The starting design is a nanobody modelled against a Rap1a immunity protein domain-containing protein from Pectobacterium.

Target sequence: MKRLLLVGMLGLSFDTLATETVGNFSDGNDLNQWIKASKKIDQGIESNSDYLIHSRLVGYTTAIFDVGSNANLVCAQISNGVAVEQIVDIVGNYVEKHPEERSKSASRIAMDALIQAFPCKEK

Starting design: DVQLVESGGGLVQAGGSLRLSCAASGFRVGLSEMYWGRQAPGKGREWVSGIRFGRRGTAYASSVKGRFTISRDNAKNTLYLQMNNLKPEDTALYYCAKLEYLVGGQEIYWGQGTQVTVSS

Here is the predicted structure of the unmutated complex.
């Protein structure tokens, strides 16, 4: 893929000189594949690699949850007893319901799903 | 609603075998960290065996290692404990447990147990 850098602006304003596409390691198609591994485990038709893939899904989604929680974007109160399995299911269900979004980054999809599920109220 | 129902206990002679089952509902056994524990009369609870997701995530107390095997059937949502070469000191109430990971902490949910009695 070509790197595209746009060079422009007069008067020493170089803030608009470049447009960069931010890269990501994973997208919604990767999330969807990881969810399929979890489903194989549930059905009892899994391989050993499916457990590794499921662990990747758990680690990924809980990390995004932590970032969203620390940034006050995701508000899941401790007293509500929210389980890791629920966090994973929220993201997985969102990915399944939104196939049109699967080309987007996995972190954006996961964050959007978690914000929708655990909105923070304004004080 | 997490529920754990143990079965398969009974009276067995020393050297014998039993297979315990733990029927689970309200969660997915294949994606969970689960344990077997036991409690002999007048004693505290003792951890016996644990399983995490995947086949290589099993662990055993030294007193049962090599004699007991923990396993699960994910399609049936059921946990098992195969107990071989049973000894009188294995006599106890056996129960399964689920480790639940919650935001902010961990909890353990226990079943009601099934009695195992090993006669000499």
């Amino acid at each position: 893929m070509k790197r595209l850098l746009l060079v422009g602006m007069l008067g020493l304003s170089f803030d608009t000189l470049a447009t960069e596409t931010v890269g990501n390691f994973s997208d919604g198609n990767d999330l969807n594949q990881w969810i399929k591994a979890s489903k194989k485990i549930d059905q009892g038709i899994e391989s050993n690699s499916d457990y590794l893939i499921h662990s990747r899904l758990v680690g990924y989604t809980t990390a995004i949850f932590d970032v969203g929680s620390n940034a006050n974007l995701v508000c899941a109160q401790i007293s509500n007893g929210v389980a890791v399995e629920q966090i994973v299911d929220i993201v997985g269900n969102y990915v399944e319901k939104h196939p049109e979004e699967r080309s987007k980054s996995a972190s954006r999809i996961a964050m959007d799903a978690l914000i929708q599920a655990f909105p923070c109220k304004e004080k | 609603d997490v529920q754990l129902v143990e079965s398969g206990g009974g009276l067995v002679q020393a050297g014998g075998s039993l297979r315990l089952s733990c029927a689970a509902s309200g969660f997915r056994v294949g994606l969970s960290e689960m344990y077997w524990g036991r409690q002999a009369p007048g004693k505290g609870r003792e951890w016996v065996s644990g399983i995490r997701f995947g086949r290589r995530g099993t662990a055993y107390a030294s007193s049962v290692k090599g004699r007991f095997t923990i396993s699960r059937d994910n399609a049936k949502n059921t946990l098992y404990l195969q107990m071989n070469n049973l000894k009188p000191e294995d006599t106890a109430l056996y129960y399964c447990a689920k480790l639940e990971y919650l935001v902010g902490g961990q909890e353990i949910y226990w079943g009601q147990g099934t009695q195992v009695t090993v006669s000499s």

All structures and binding effects here are model predictions, and experiments might show otherwise. Numbering is sequential along each chain, not by an antibody scheme.

In the binder's CDR1, Arg28 forms salt bridges with an acidic target patch of Asp42, Glu85 and Asp89, while Leu31 rests against target Ile41 and His54. CDR2 Arg55 hydrogen-bonds to target Asn48, and framework Asn74 to target Glu46, Tyr51 and the Ile41 backbone. CDR3 lies along target residues 81 to 84, with binder Tyr101 and Val103 pairing backbone to backbone with target Val84 and Val82, respectively.

The first design carries L102S, at a CDR3 leucine that lies against target Gly81 and Ala83. Swapping in serine is predicted to leave a weaker binder. No reliable pose emerges, so the loss of nonpolar contact is only a possible cause.

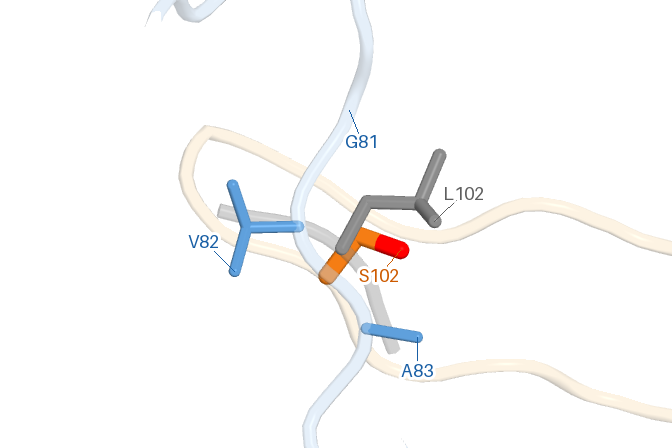
L102S beside target Gly81, Val82 and Ala83, with the old side chain gray, the new one orange and target residues blue. These views use one predicted model apiece and draw its polar contacts as dashes; the text counts only contacts that most of the models share.

S32R changes a CDR1 serine that has no consistent contact with the target. This variant is predicted to bind worse. The arginine cannot be placed with confidence; it may be too bulky for this position.

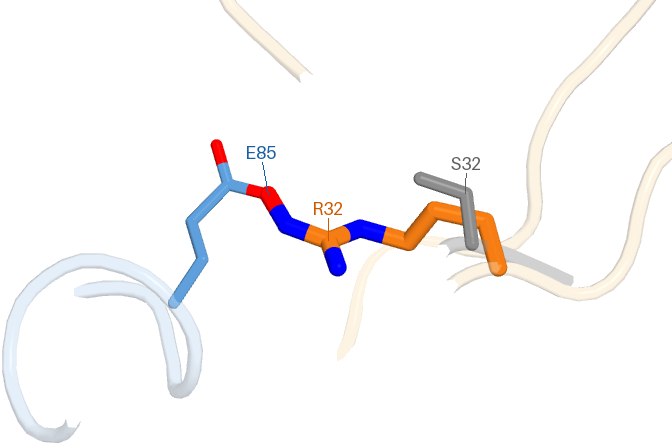
S32R with target Glu85.

F27L replaces a CDR1 phenylalanine that only grazes target Glu85. With leucine in place, modelled binding is about the same, and the starting design remains the current lead. Leucine grazes the same residue, and binder Arg55 loses its hydrogen bond to target Asn48 at no evident cost.

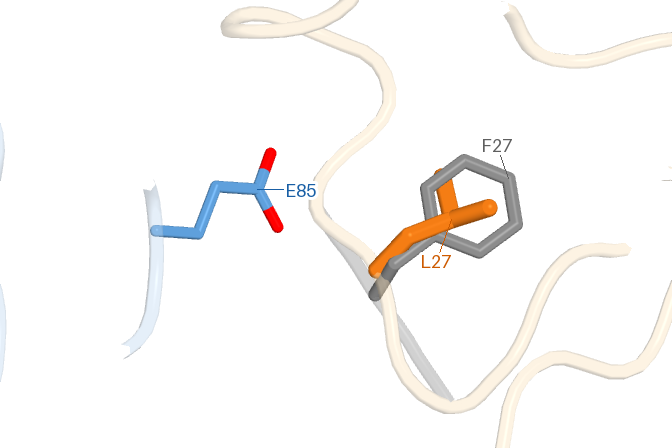
F27L with target Glu85.

G30A+Y101R alters a CDR1 glycine that brushes target Ile41 and Tyr51, and the CDR3 tyrosine that sits against target Val84. Following these changes, the binder is expected to bind less tightly. Both positions keep their contacts, but binder Asn74 loses its hydrogen bond to the target Ile41 backbone. That loss may contribute, though neither change can be blamed alone.

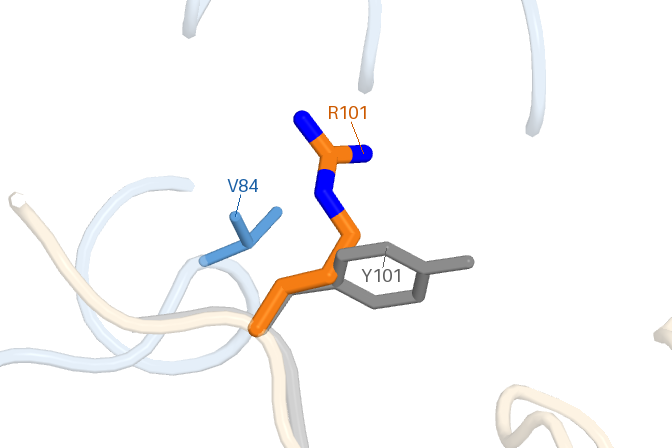
Y101R with target Val84.

L31Y replaces the CDR1 leucine resting on target Ile41 and His54. Predicted affinity is higher, and this design becomes the current lead. Tyr31 keeps both contacts, reaches target Ser38, Asp42 and Glu85, and hydrogen-bonds to the Ser38 backbone. A longer side chain with a polar tip probably suits this partly charged surface better than leucine does.

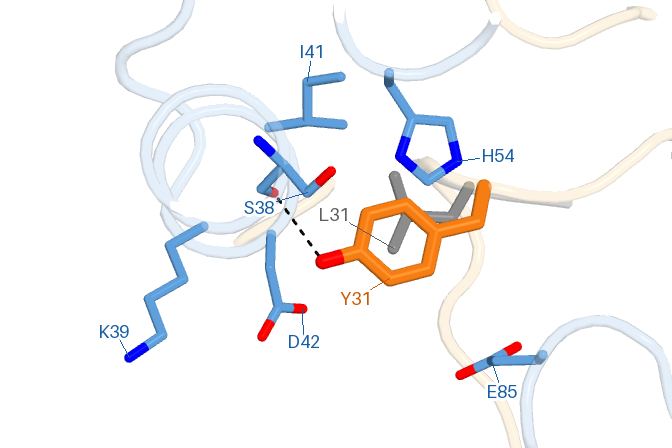
L31Y among target Ser38, Ile41, Asp42, His54 and Glu85.

With Tyr31 carried forward, L102I changes a leucine that now leans on target Ala83 alone. Recognition of the target is predicted to deteriorate. Ile102 touches target Gly81, Val82 and Ala83, and binder Asn74 settles against target Ile41, but binder Arg55 loses a hydrogen bond to the target Glu46 backbone. Despite the wider contact, branching next to the backbone may suit this loop poorly.

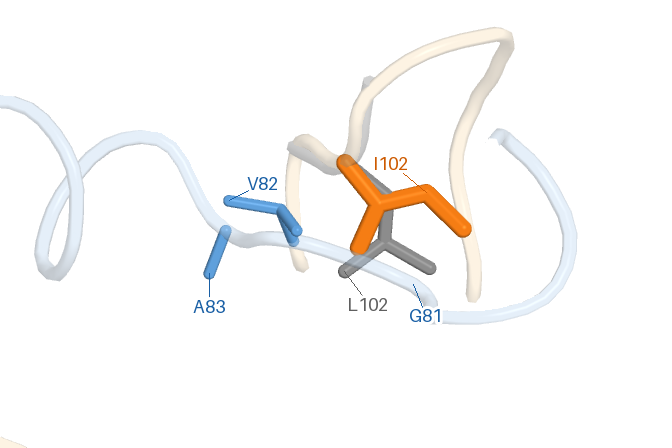
L102I beside target Gly81, Val82 and Ala83.

F27L is next made on the Tyr31 design, where binder Phe27 still only skims target Glu85. Here the swap is predicted to leave a far weaker binder. Leucine makes the same faint contact, so the contacts do not explain the drop. A change that is neutral in one background can be costly in another.

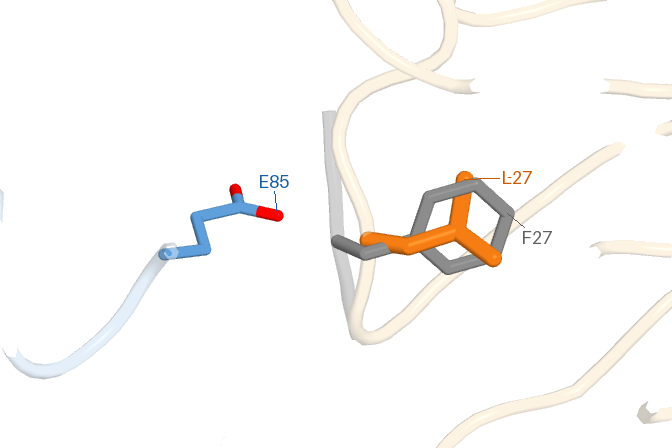
F27L near target Glu85.

R28H replaces the arginine that bridges to target Asp42, Glu85 and Asp89 and also hydrogen-bonds to Glu85 through its own backbone. The variant is computed to bind far worse. Its pose is uncertain, but histidine, shorter and mostly uncharged, is unlikely to sustain those salt bridges.

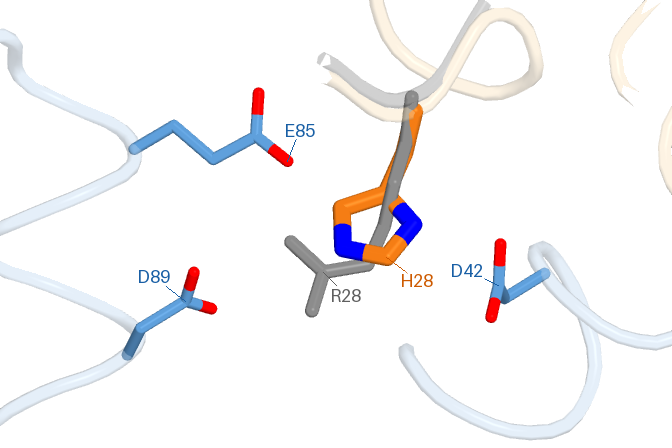
R28H with target Asp42, Glu85 and Asp89.

L102A returns to the CDR3 leucine that contacts target Ala83. With alanine in place, predicted binding is worse. Ala102 scarcely reaches target Val82 and Ala83, and binder Tyr101 no longer rests on target Val84. Taken with serine and isoleucine, this suggests that both leucine's size and its shape matter.

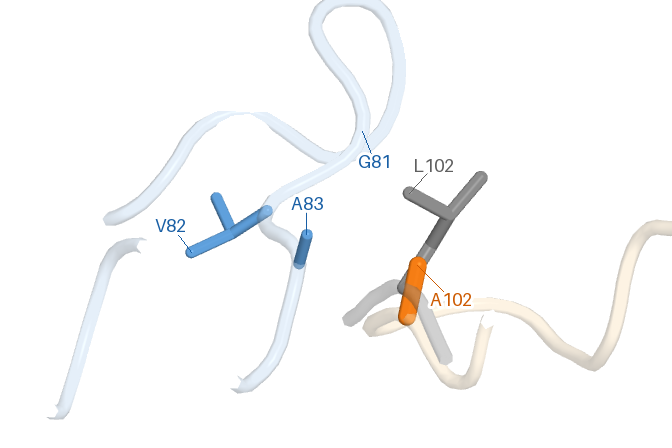
L102A beside target Gly81, Val82 and Ala83.

Q106S changes a CDR3 glutamine that makes no lasting contact with the target. The binder is expected to bind about as tightly as the current lead, and the change is not kept. Serine also stays clear of the target. Binder Arg55 again loses its bond to the target Glu46 backbone, so that loss alone probably does not explain the L102I result.

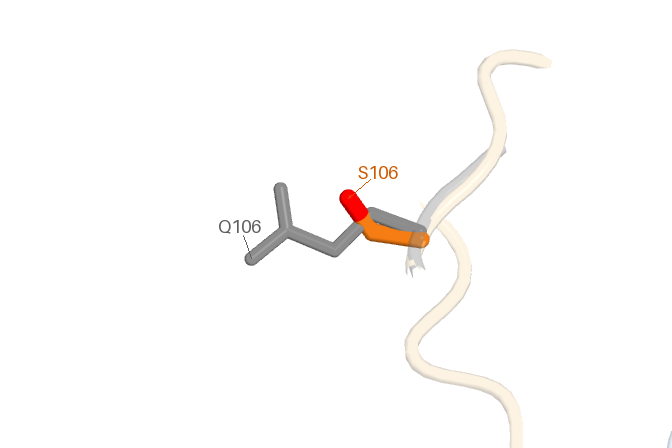
Q106S, with no target residue close enough to draw.

F53P replaces a CDR2 phenylalanine lying against target Tyr51. Computed affinity is higher, and this design, carrying Tyr31 and Pro53, becomes the current lead. Proline lies against the same tyrosine, so the contacts offer no explanation. Its ring may stiffen the loop in a useful shape while still giving the aromatic side chain a nonpolar partner.

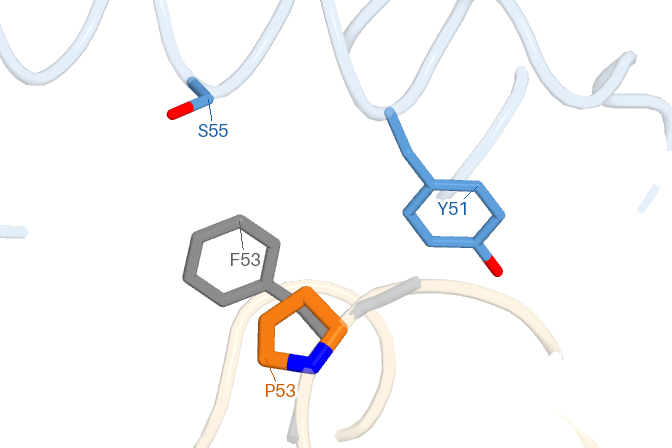
F53P with target Tyr51 and Ser55.

Y31R+Y101V replaces two binder tyrosines, the first touching target Ser38, Ile41, Asp42, His54 and Glu85, the second target Val84. With both changes made, recognition is predicted to improve, and the pair joins Pro53 in the current lead. Arg31 keeps the contact with target His54 and trades the others for salt bridges to target Asp42 and Asp89. Val101 retains both the backbone bond and the packing with target Val84. Added positive charge at the acidic patch is a plausible reason, but neither change is tested alone.

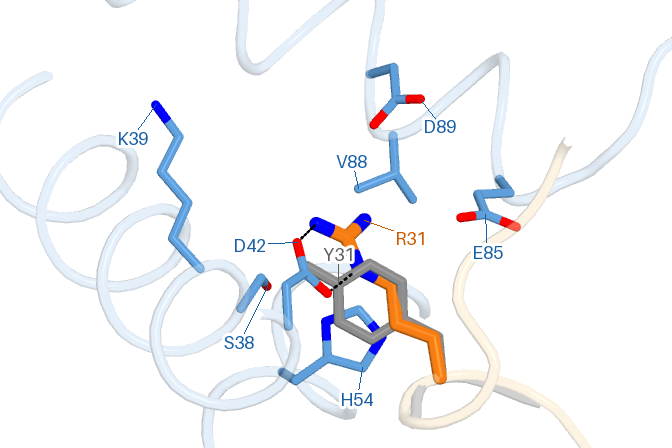
Y31R among target Ser38, Asp42, His54, Glu85 and Asp89.

S32Y changes the serine next to binder Arg31, still without a stable target contact. Swapping in tyrosine is predicted to leave a much weaker binder. Tyr32 presses on target Glu85, while binder Arg28 loses its salt bridge, backbone hydrogen bond and packing there, gaining only a bond to the target Asp42 backbone. The ring seems to displace a more valuable partner, and S32R likewise points to little room here.

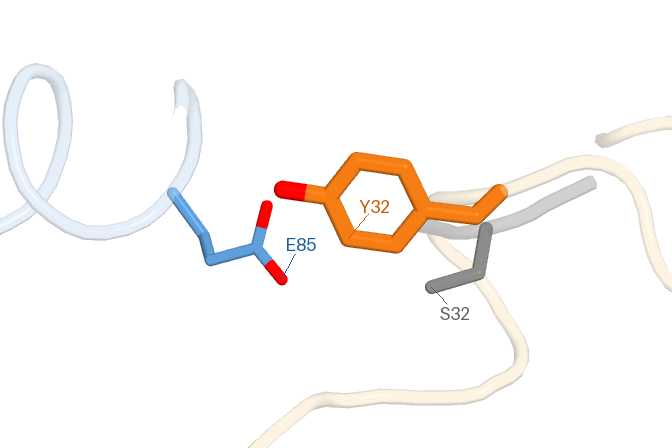
S32Y with target Glu85.

V101Y+V103I alters two CDR3 valines, the first against target Val84 and the second against target Phe65 and Val82. The variant is predicted to bind about equally, so the current lead stands. Both backbone bonds persist, Tyr101 still touches target Val84, and Ile103 additionally reaches target Ala76 and Ile78. Backbone pairing may matter more here than side-chain size, although the two changes could also offset each other.

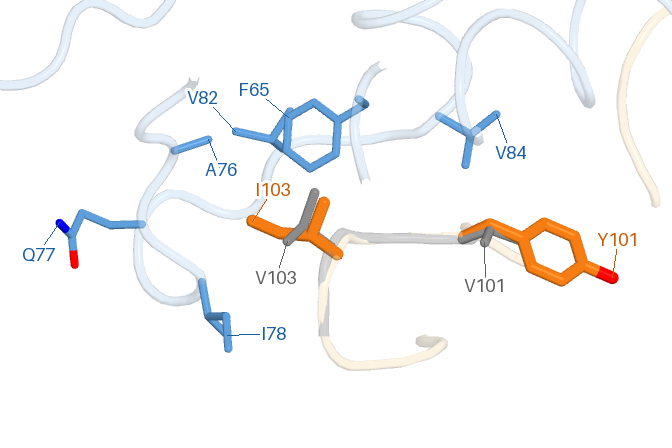
V101Y+V103I with target Phe65, Ala76, Ile78, Val82 and Val84.

R28E changes the CDR1 arginine that engages target Asp42, Glu85 and Asp89. With glutamate in place, modelled binding is far worse. This position's salt bridges vanish, and Glu28 sits against the like-charged target Asp42. Binder Lys98 picks up a bridge to target Glu85, but binder Glu100 also comes close to that acid. Together with R28H, this suggests that the patch needs a long, positive side chain here.

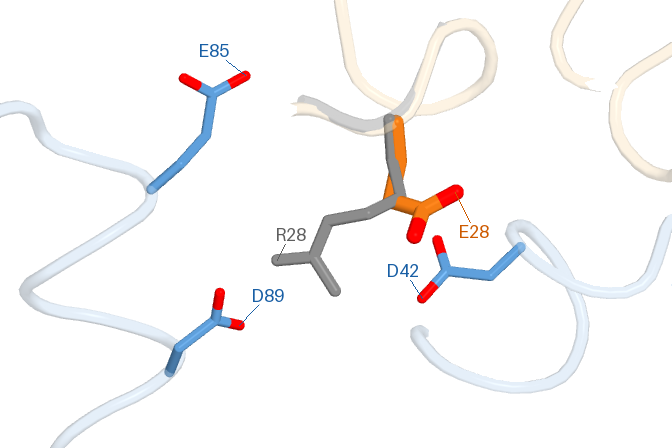
R28E with target Asp42, Glu85 and Asp89.

G54R replaces a CDR2 glycine in light contact with target Tyr51. Following this change, the binder is expected to bind less tightly. Arg54 adds no contact, and binder Arg28 lets go of target Glu85 while gaining a bond to the target Asp42 backbone. Binder Lys98 bridges to Glu85 instead, with the like-charged binder Glu100 nearby. Replacing the flexible glycine may shift how the whole binder sits.

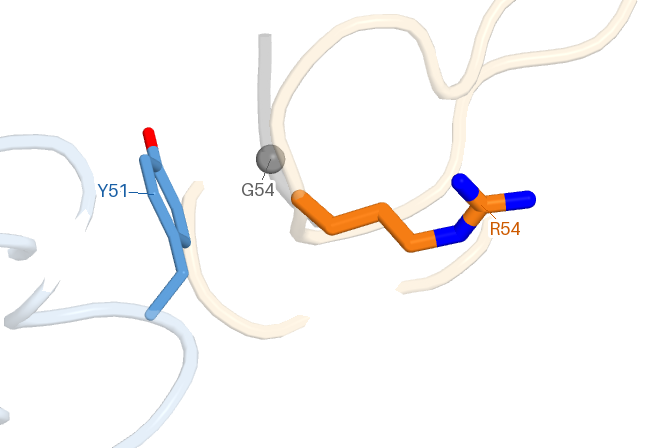
G54R with target Tyr51.

F27H changes the CDR1 phenylalanine at the edge of target Glu85. Predicted affinity is lower than for the current lead. Histidine makes the same marginal contact, and binder Leu102 loses touch with target Gly81. Phe27 may help shape CDR1 in a way that matters once position 31 is larger, which would fit both F27L results, but the contacts do not establish this.

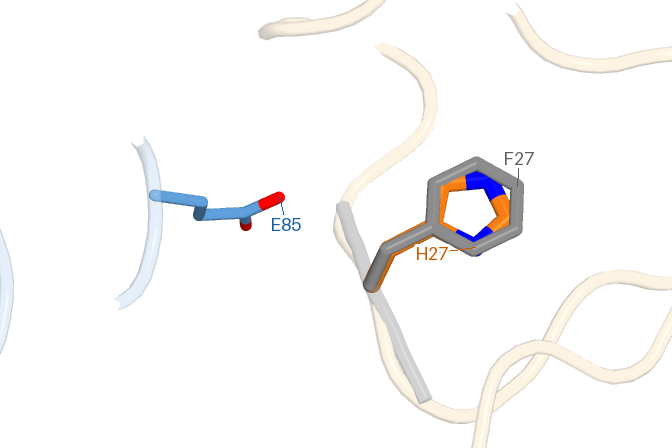
F27H with target Glu85.

The best design overall is the one reached with Y31R+Y101V. It differs from the start by L31R+F53P+Y101V and is predicted to bind far better, with a confidently modelled interface.

Final design: DVQLVESGGGLVQAGGSLRLSCAASGFRVGRSEMYWGRQAPGKGREWVSGIRPGRRGTAYASSVKGRFTISRDNAKNTLYLQMNNLKPEDTALYYCAKLEVLVGGQEIYWGQGTQVTVSS

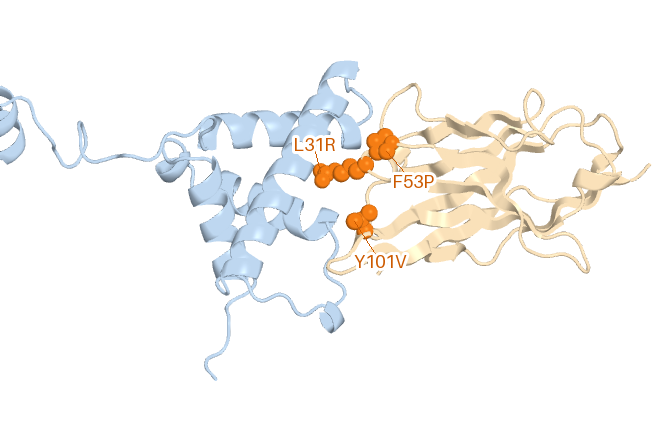
The whole final complex, with the target pale blue, the binder pale orange and the side chains that differ from the start as orange spheres.

Against this target, the predictions favor long, positive side chains facing the acidic patch of Asp42, Glu85 and Asp89. Binder Arg28 has the clearest support. Binder position 31 appears to reward reach and a polar end, with arginine in the best design. Along target residues 81 to 84, the favored CDR3 pairs its backbone through positions 101 and 103, where valines suffice, and keeps leucine at 102. Around target Tyr51, proline is preferred to phenylalanine at binder position 53, alongside hydrogen bonds from framework Arg72 and Asn74.

In the binder, the predictions disfavor removing or reversing the charge at 28, bulky residues at 32, smaller or beta-branched residues at 102, arginine at 54, the G30A+Y101R pair, and replacing Phe27 once position 31 is enlarged. Extra contacts alone do not ensure better predicted binding, especially when they come at the expense of binder Arg28's hold on target Glu85.